# Mutating a nanobody against a Chloroflexota cysteine hydrolase

The target was a cysteine hydrolase from a Chloroflexota bacterium, possibly a single domain of the protein.

Target sequence: MAGELDPTRTCLLLFDTLNGYLKTQDRRLMPEFGPAVENMRLLIDAFRAEKAMIAYGIGAHRADMGMHKDIWTDTDNRLRPLAKPHWRPSVVAGQWSGQIVDELAARPEDFVVPKFRWSAFAHTYLDQALRVRGVDTLVLVGGSTDVGVAATAFSAHDLDYNLVIARDACTAHELDNHEQLMRRIFPRMARVRSTREVVAMLAR

Starting nanobody, numbered sequentially along the chain: QVQLQESGGGLVQPGGSLRLSCAASGDTSRIIAMGWYRQSPGKQRELVATISRDGDPYHVYSVKGRFTISRENAKNAWYLQMNSLKPEDTGVYYCHAFLRSGRDSWGQGTQVTVSS

Computed backbone of the complex, before any changes:
Amino acid sequence: MAGELDPTRTCLLLFDTLNGYLKTQDRRLMPEFGPAVENMRLLIDAFRAEKAMIAYGIGAHRADMGMHKDIWTDTDNRLRPLAKPHWRPSVVAGQWSGQIVDELAARPEDFVVPKFRWSAFAHTYLDQALRVRGVDTLVLVGGSTDVGVAATAFSAHDLDYNLVIARDACTAHELDNHEQLMRRIFPRMARVRSTREVVAMLAR
Amino acid sequence: QVQLQESGGGLVQPGGSLRLSCAASGDTSRIIAMGWYRQSPGKQRELVATISRDGDPYHVYSVKGRFTISRENAKNAWYLQMNSLKPEDTGVYYCHAFLRSGRDSWGQGTQVTVSS
């Protein structure tokens, strides 16, 4: 495992690790996300120890959801419920809900990439930043596994990135979806590993 | 290998203070993060505070403002200053090291009891 990831060519990408997704209204971390957030912190510590690139994909939604078109879907896509006009977005740019959780705080040298769709690559500077820094490998974490993480994984595959997904550093509301993706889909485009395996792979 | 030894636990009244110490020995160059966990009666072990190799501390919400993690690189040691202690802080406190290999090293635990 040691040396399987080159720190000079590998980026840790944390997807939507934001207050509005991970914390309750009284600003406490939801207990079900505790283990995954702890694993994300271990990855941050490991990447900093190796001076490897860290990036955060952060949803930058307007409070009025004015950047989203109404579309026909069979179920609520959870970004803009079509049948519930009193719903507010879980994450709003410029508010506490849109800030990275304190548990996973970014540093000034990290890349904080505003995103506007499910994929962290869609209409963002992420690909540009990765190419300029010579990154060819992503370690992807965050949530949800079956929406933003999945969309980002498919984009990374289409862009020919080597992808590693830390299965125990991803969050999901639909645990069956998470397990099916990790077991059946993600292995076709990525190396699916535990956080501890990724840390060992990054060590020189 | 990395070995950890805690000290500083004990019995204290509510509102009191304790300072926990953790000394690391062995191959300490492998440590990439240091921390403190606790286990209260009938509960699972939970994170209390961490500090990165660069000195970046993090404290969980329930102890923020009351507890302070710090480190002393020259001694391969880290500390947990616990102020304004409450009965709910009672438990066994474990020092923790996260290693480059992806493995953990744990101390044996030290009892902290906060009662009248």

All structures and binding outcomes here are computational predictions, and none has been measured.

## 1. T50G + F98Y

T50G + F98Y ranked far below the starting design, which served as the first reference. In the nanobody's CDR2, Thr50 had hydrogen-bonded to target Arg41, while Phe98 in CDR3 had rested against target Leu42, Arg196 and Val199. The variant could not be placed reliably on the target. Glycine removed a hydrogen-bonding side chain and tyrosine brought a hydroxyl to a largely nonpolar patch, so either could have been responsible.

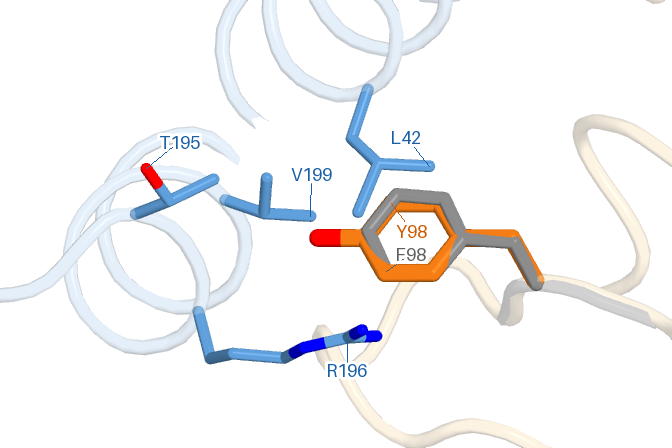
F98Y laid onto the reference pose near target Leu42, Thr195, Arg196 and Val199, with the old side chain gray, the new one orange and target residues blue. Throughout, dashed lines are the polar contacts of just the one model drawn; only those that persist from model to model count as bonds in the text.

## 2. S101P

With S101P, the modelled interaction got much weaker. Ser101 in CDR3 had only grazed target Arg196 and Ala200, yet the variant had no dependable binding pose. Proline restricts the backbone and lacks an amide hydrogen, so it may have distorted the loop that presents the neighboring contact residues.

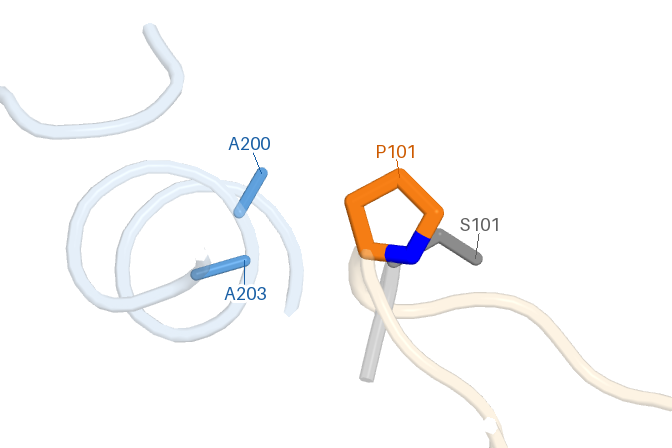
S101P beside target Ala200 and Ala203.

## 3. P57I

P57I ranked much lower than the reference. Pro57 in CDR2 had made no consistent contact with the target, and the isoleucine variant's placement was uncertain. The contacts do not explain this result.

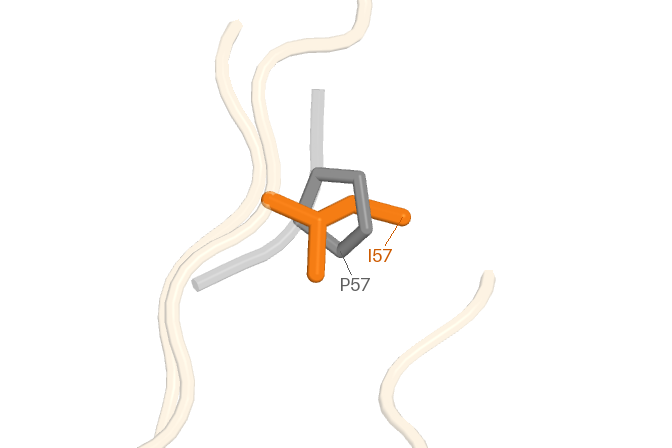
P57I laid onto the reference pose, with no target residue near enough to draw.

## 4. I32L + R100Y

Combining I32L + R100Y greatly weakened the predicted interaction, and no reliable complex emerged. Ile32 in CDR1 had sat against target Ala46 and Ala49, and Arg100 in CDR3 had formed a salt bridge with target Glu50. Tyrosine cannot supply that positive charge, and leucine's different branching may fit the alanines less well. The pair did not reveal which change mattered more.

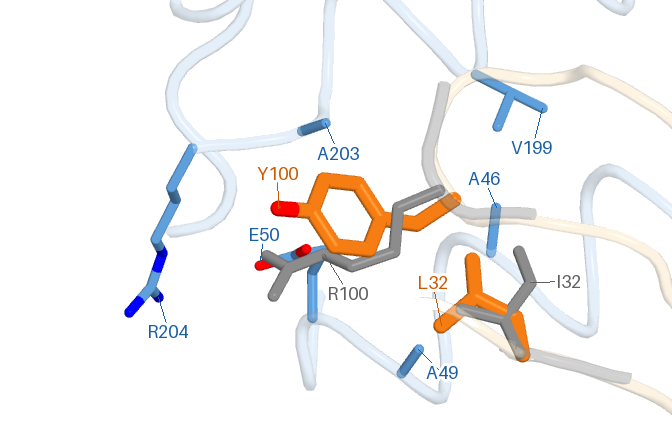
I32L + R100Y laid onto the reference pose, with target Ala46, Ala49, Glu50, Val199, Ala203 and Arg204.

## 5. G102Q

G102Q also fell far down the ranking. The nanobody's Gly102, in CDR3, had hydrogen-bonded through its backbone to target Arg196, whereas the glutamine variant found no convincing pose. Glycine permits close approaches and unusual backbone angles, and adding a side chain may have prevented either.

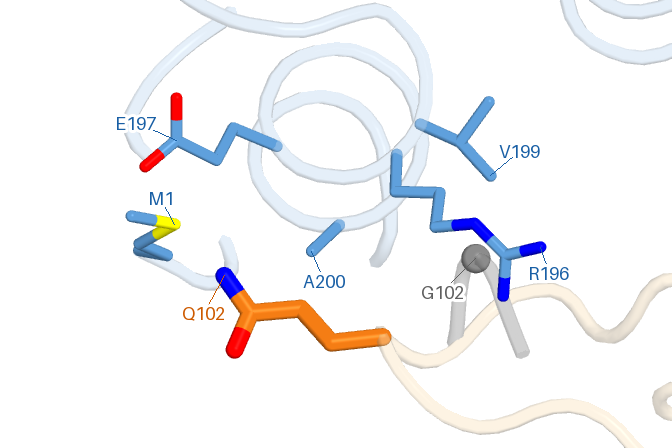
G102Q among target Met1, Arg196, Glu197, Val199 and Ala200.

## 6. Y58D

The modelled interaction was far weaker after Y58D. Tyr58 in CDR2 had lain against target Arg41, Asp102 and Glu103, with a hydrogen bond to Glu103. The variant could not be positioned with confidence. Aspartate removed the broad ring and put a negative charge near acidic target residues, which probably outweighed any attraction to Arg41.

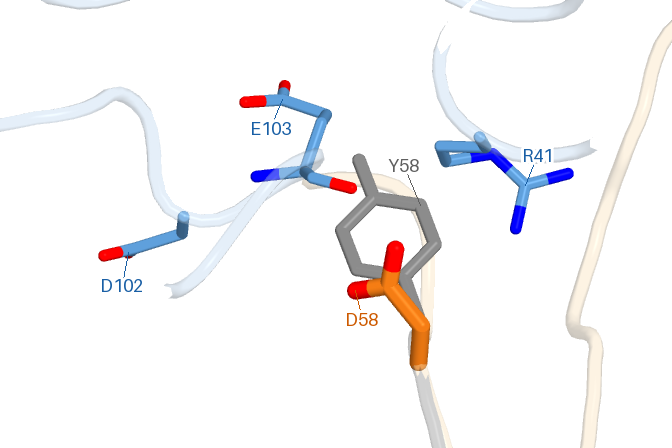
Y58D laid onto the reference pose beside target Arg41, Asp102 and Glu103.

## 7. D56G + R103F

D56G + R103F ranked lower than the reference. Asp56 in CDR2 had formed a salt bridge with target Arg107, which glycine only brushed, and nearby Asp54 lost its own bridge to that arginine. In CDR3, the nanobody's Arg103 had made marginal contact with target Arg196, and phenylalanine found no lasting partner. The lost charge pairing is the likelier cause, although the mutations were not tested separately.

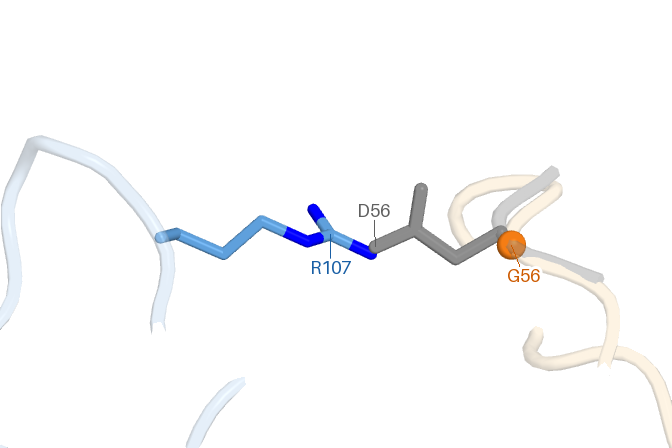
D56G next to target Arg107.

## 8. A33S + D54T

A33S + D54T ranked higher and became the new reference. Ala33 in CDR1 had rested against target Asp45; serine kept that contact and added a hydrogen bond, as suits a small hydroxyl facing a carboxylate. In CDR2, Asp54 had leaned on target Arg107 and formed a salt bridge with it. Threonine hydrogen-bonded to Arg107 instead and settled against target Arg48. Either mutation, or both, could have produced the gain.

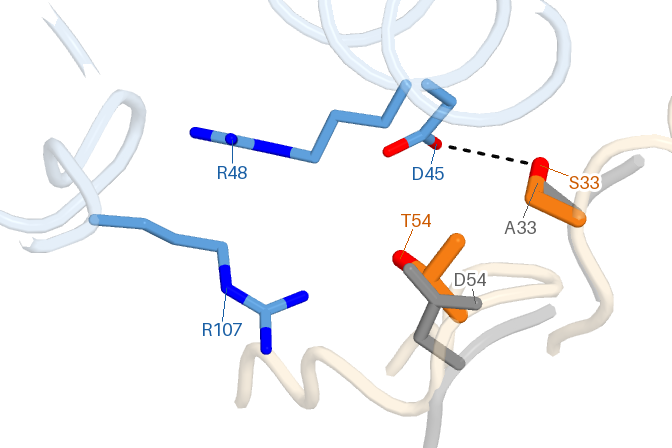
A33S + D54T with target Asp45, Arg48 and Arg107.

## 9. R53S

Adding R53S strengthened the modelled interaction, and the mutation was carried forward. Both arginine and serine at this CDR2 position only skimmed target Ala49, so direct contacts offer no explanation. One possibility is that removing a positive charge helped a loop that faces target Arg48 and Arg107.

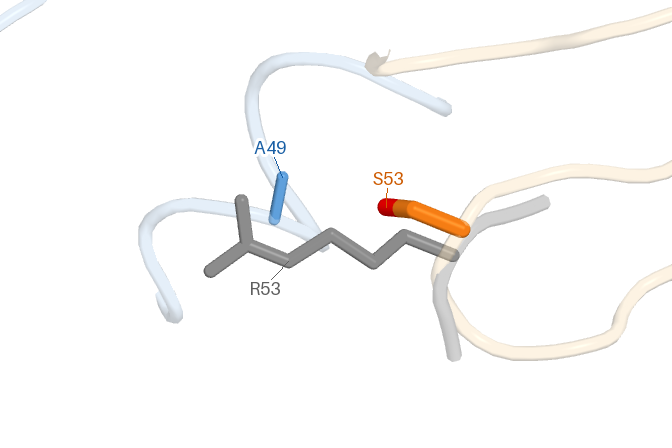
R53S near target Ala49.

## 10. T54D

T54D, which restored the original residue, ranked lower, so the reference kept its threonine. Aspartate regained the salt bridge to target Arg107 but gave up Thr54's contact with target Arg48. Elsewhere, the nanobody's Ser52 lost its contact with target Asp45, Asp56 its salt bridge with Arg48, and Phe98 its contact with target Arg196. Threonine appeared to seat the loop better in this background, a reminder that gaining a salt bridge can cost more than it returns.

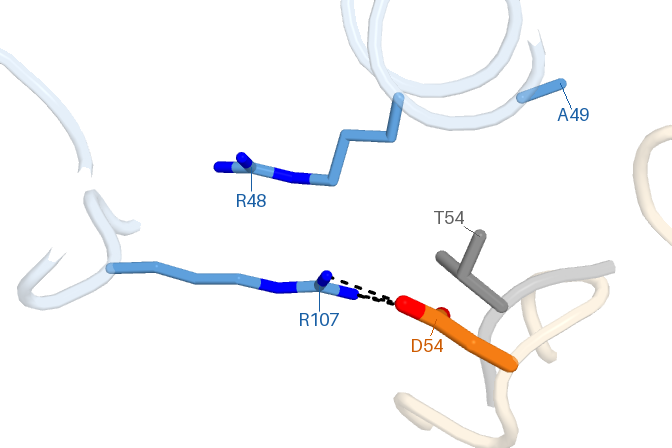
T54D with target Arg48, Ala49 and Arg107.

## 11. F98V

F98V weakened the predicted interaction. Valine still touched target Leu42 and Arg196 but no longer reached Val199, and the nanobody's framework residue Tyr37 lost a hydrogen bond to target Glu38. Being nonpolar was apparently not enough here, as the patch also seemed to need the reach of phenylalanine's ring.

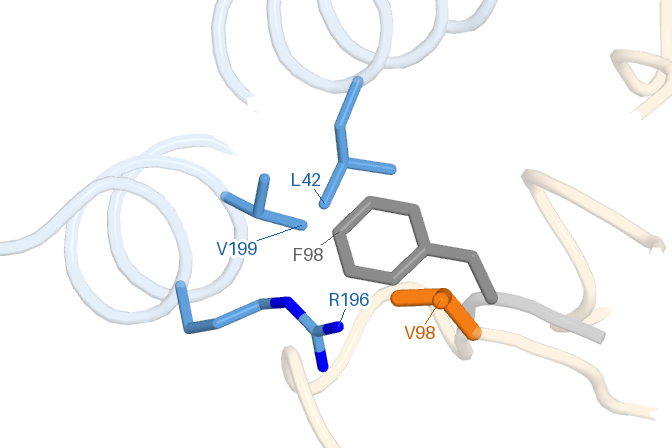
F98V facing target Leu42, Arg196 and Val199.

## 12. P57I

P57I, now made on the design carrying A33S + R53S + D54T, ranked higher and joined the reference. Neither proline nor isoleucine held a contact with the target. However, the nanobody's Thr50 now nestled against target Arg41, and Tyr58 recovered the hydrogen bond to target Glu103 seen in the starting design.

The effect therefore looked indirect, perhaps a freer CDR2 backbone letting its neighbors settle. The same mutation had ranked far lower in variant 3, so its value seemed to depend on the surrounding sequence.

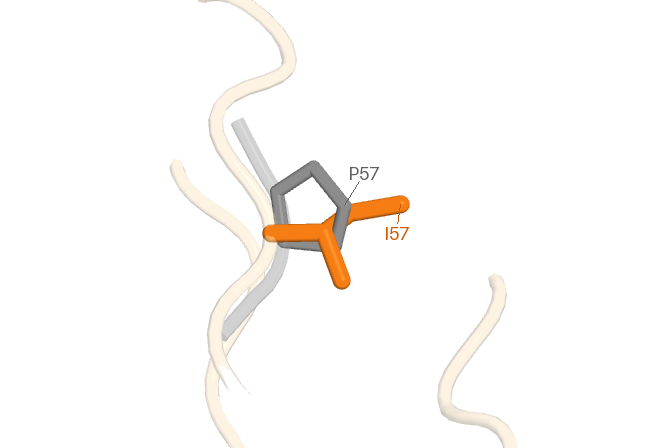
P57I, with no target residue within drawing range.

## 13. F98Y

On its own, F98Y made the modelled interaction much weaker. Tyrosine stayed against target Leu42 and Arg196 but lost Val199, and the nanobody's Thr50 no longer lay snugly against target Arg41. The extra hydroxyl probably fitted poorly on this largely nonpolar patch and shifted the ring. F98Y alone might thus have been enough to account for variant 1, though the background differed.

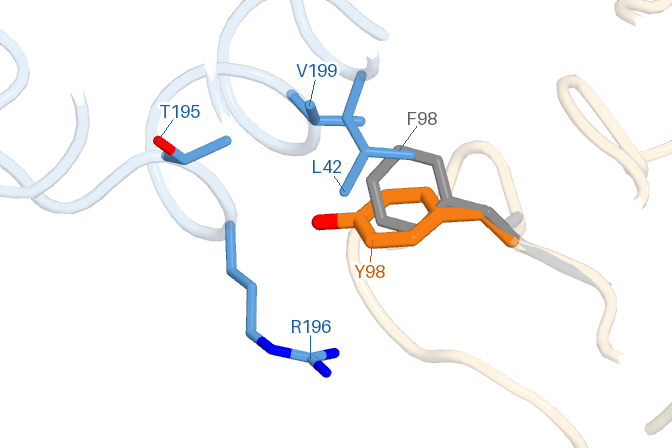
F98Y with target Leu42, Thr195, Arg196 and Val199.

## 14. F98R

F98R ranked far beneath the reference. Phenylalanine's contacts with target Leu42, Arg196 and Val199 gave way to an uncertain pose. Arginine would bring a positive charge beside Arg196 and onto a greasy surface. Together with valine and tyrosine, it suggested that this site selects for both size and nonpolar character.

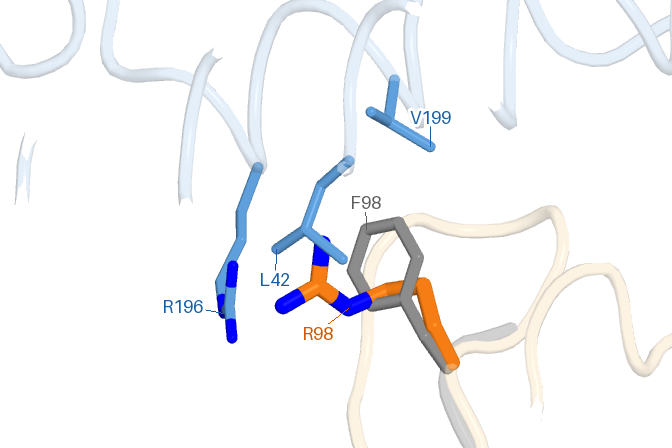
F98R laid onto the reference pose near target Leu42, Arg196 and Val199.

## 15. G102F

The predicted interaction weakened sharply with G102F. In the current reference, the nanobody's Gly102 only lightly touched target Arg196 and Val199, and the phenylalanine variant lacked a trustworthy pose. Since polar glutamine had fared similarly, the likely problem was space or backbone geometry more than side-chain polarity.

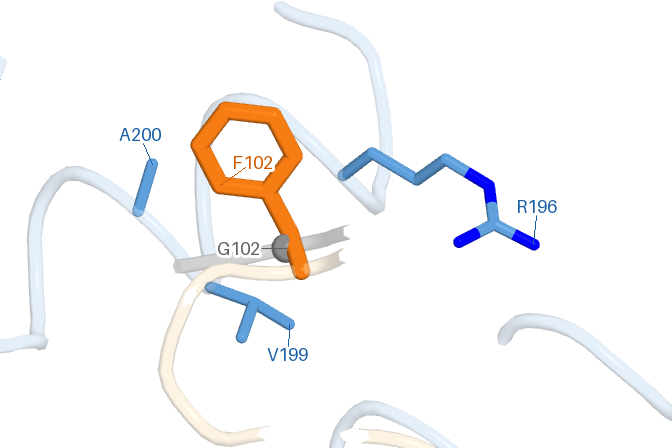
G102F beside target Arg196, Val199 and Ala200.

## 16. R30I + S52Y

R30I + S52Y came out much lower in the ranking, with no well-defined complex. Arg30 in CDR1 had just skirted target Ala203, while Ser52 in CDR2 had fitted against target Asp45. A tyrosine ring could easily crowd a spot that suited serine, but a contribution from R30I cannot be excluded.

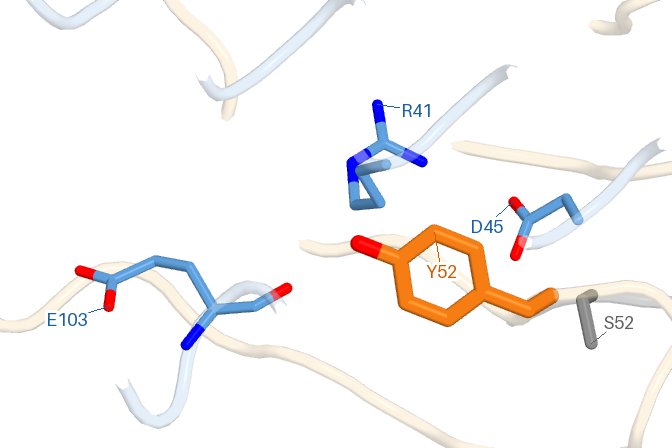
S52Y laid onto the reference pose among target Arg41, Asp45 and Glu103.

## 17. T50M

T50M left the modelled interaction far weaker. The nanobody's Thr50 had both hydrogen-bonded to target Arg41 and rested against it, and the methionine variant could not be placed reliably. Methionine is longer and has no hydroxyl, so it probably lost the bond and may have crowded the site. The glycine in variant 1 also lacked that hydroxyl, although it was never tested alone.

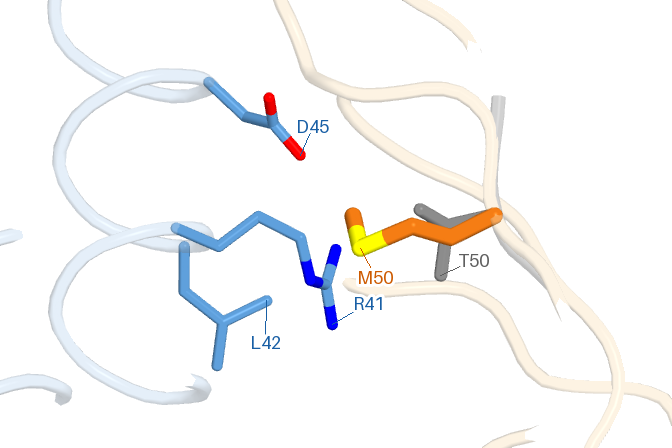
T50M laid onto the reference pose by target Arg41, Leu42 and Asp45.

## What this target wants from a binder

The best design was variant 12, carrying A33S + R53S + D54T + P57I. It ranked far above the starting nanobody, and its interface was predicted with confidence.

Final nanobody: QVQLQESGGGLVQPGGSLRLSCAASGDTSRIISMGWYRQSPGKQRELVATISSTGDIYHVYSVKGRFTISRENAKNAWYLQMNSLKPEDTGVYYCHAFLRSGRDSWGQGTQVTVSS

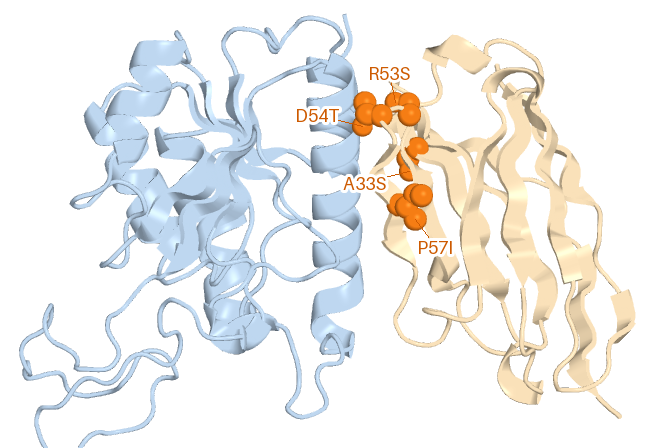
The final complex, with the target pale blue, the nanobody pale orange and the side chains that differ from the start as orange spheres.

Along the target's helical face, the predictions favor small hydroxyl-bearing side chains on the binder: Thr50 at target Arg41, Ser33 and Ser52 at Asp45, and Thr54 at Arg48 and the loop residue Arg107. Of these, only the threonines were tested individually. Binder Phe98 covers target Leu42, Arg196 and Val199, where it outranked smaller, hydroxylated and charged replacements, and Ile32 supplies nonpolar contact with target Ala46 and Ala49.

Around these, the modelled interface pairs opposite charges. Binder Asp56 meets target Arg48 and Arg107, despite lying close to the like-charged Asp45. Binder Arg100 meets Glu50, Asp104 meets Arg196, and framework Lys64 meets Asp102. Tyrosines complete the surface, with binder Tyr58 hydrogen-bonding to target Glu103, Tyr37 to Glu38, and Tyr61 resting on Arg28. Most of these were never varied alone, so their individual worth is uncertain.

The predictions also favor serine over arginine at binder position 53 and, only with the other CDR1 and CDR2 changes in place, isoleucine at 57. They argue against aspartate at binder positions 54 and 58, methionine at 50, proline at 101, a sizeable side chain in place of Gly102 and, less certainly, a bulky ring at 52.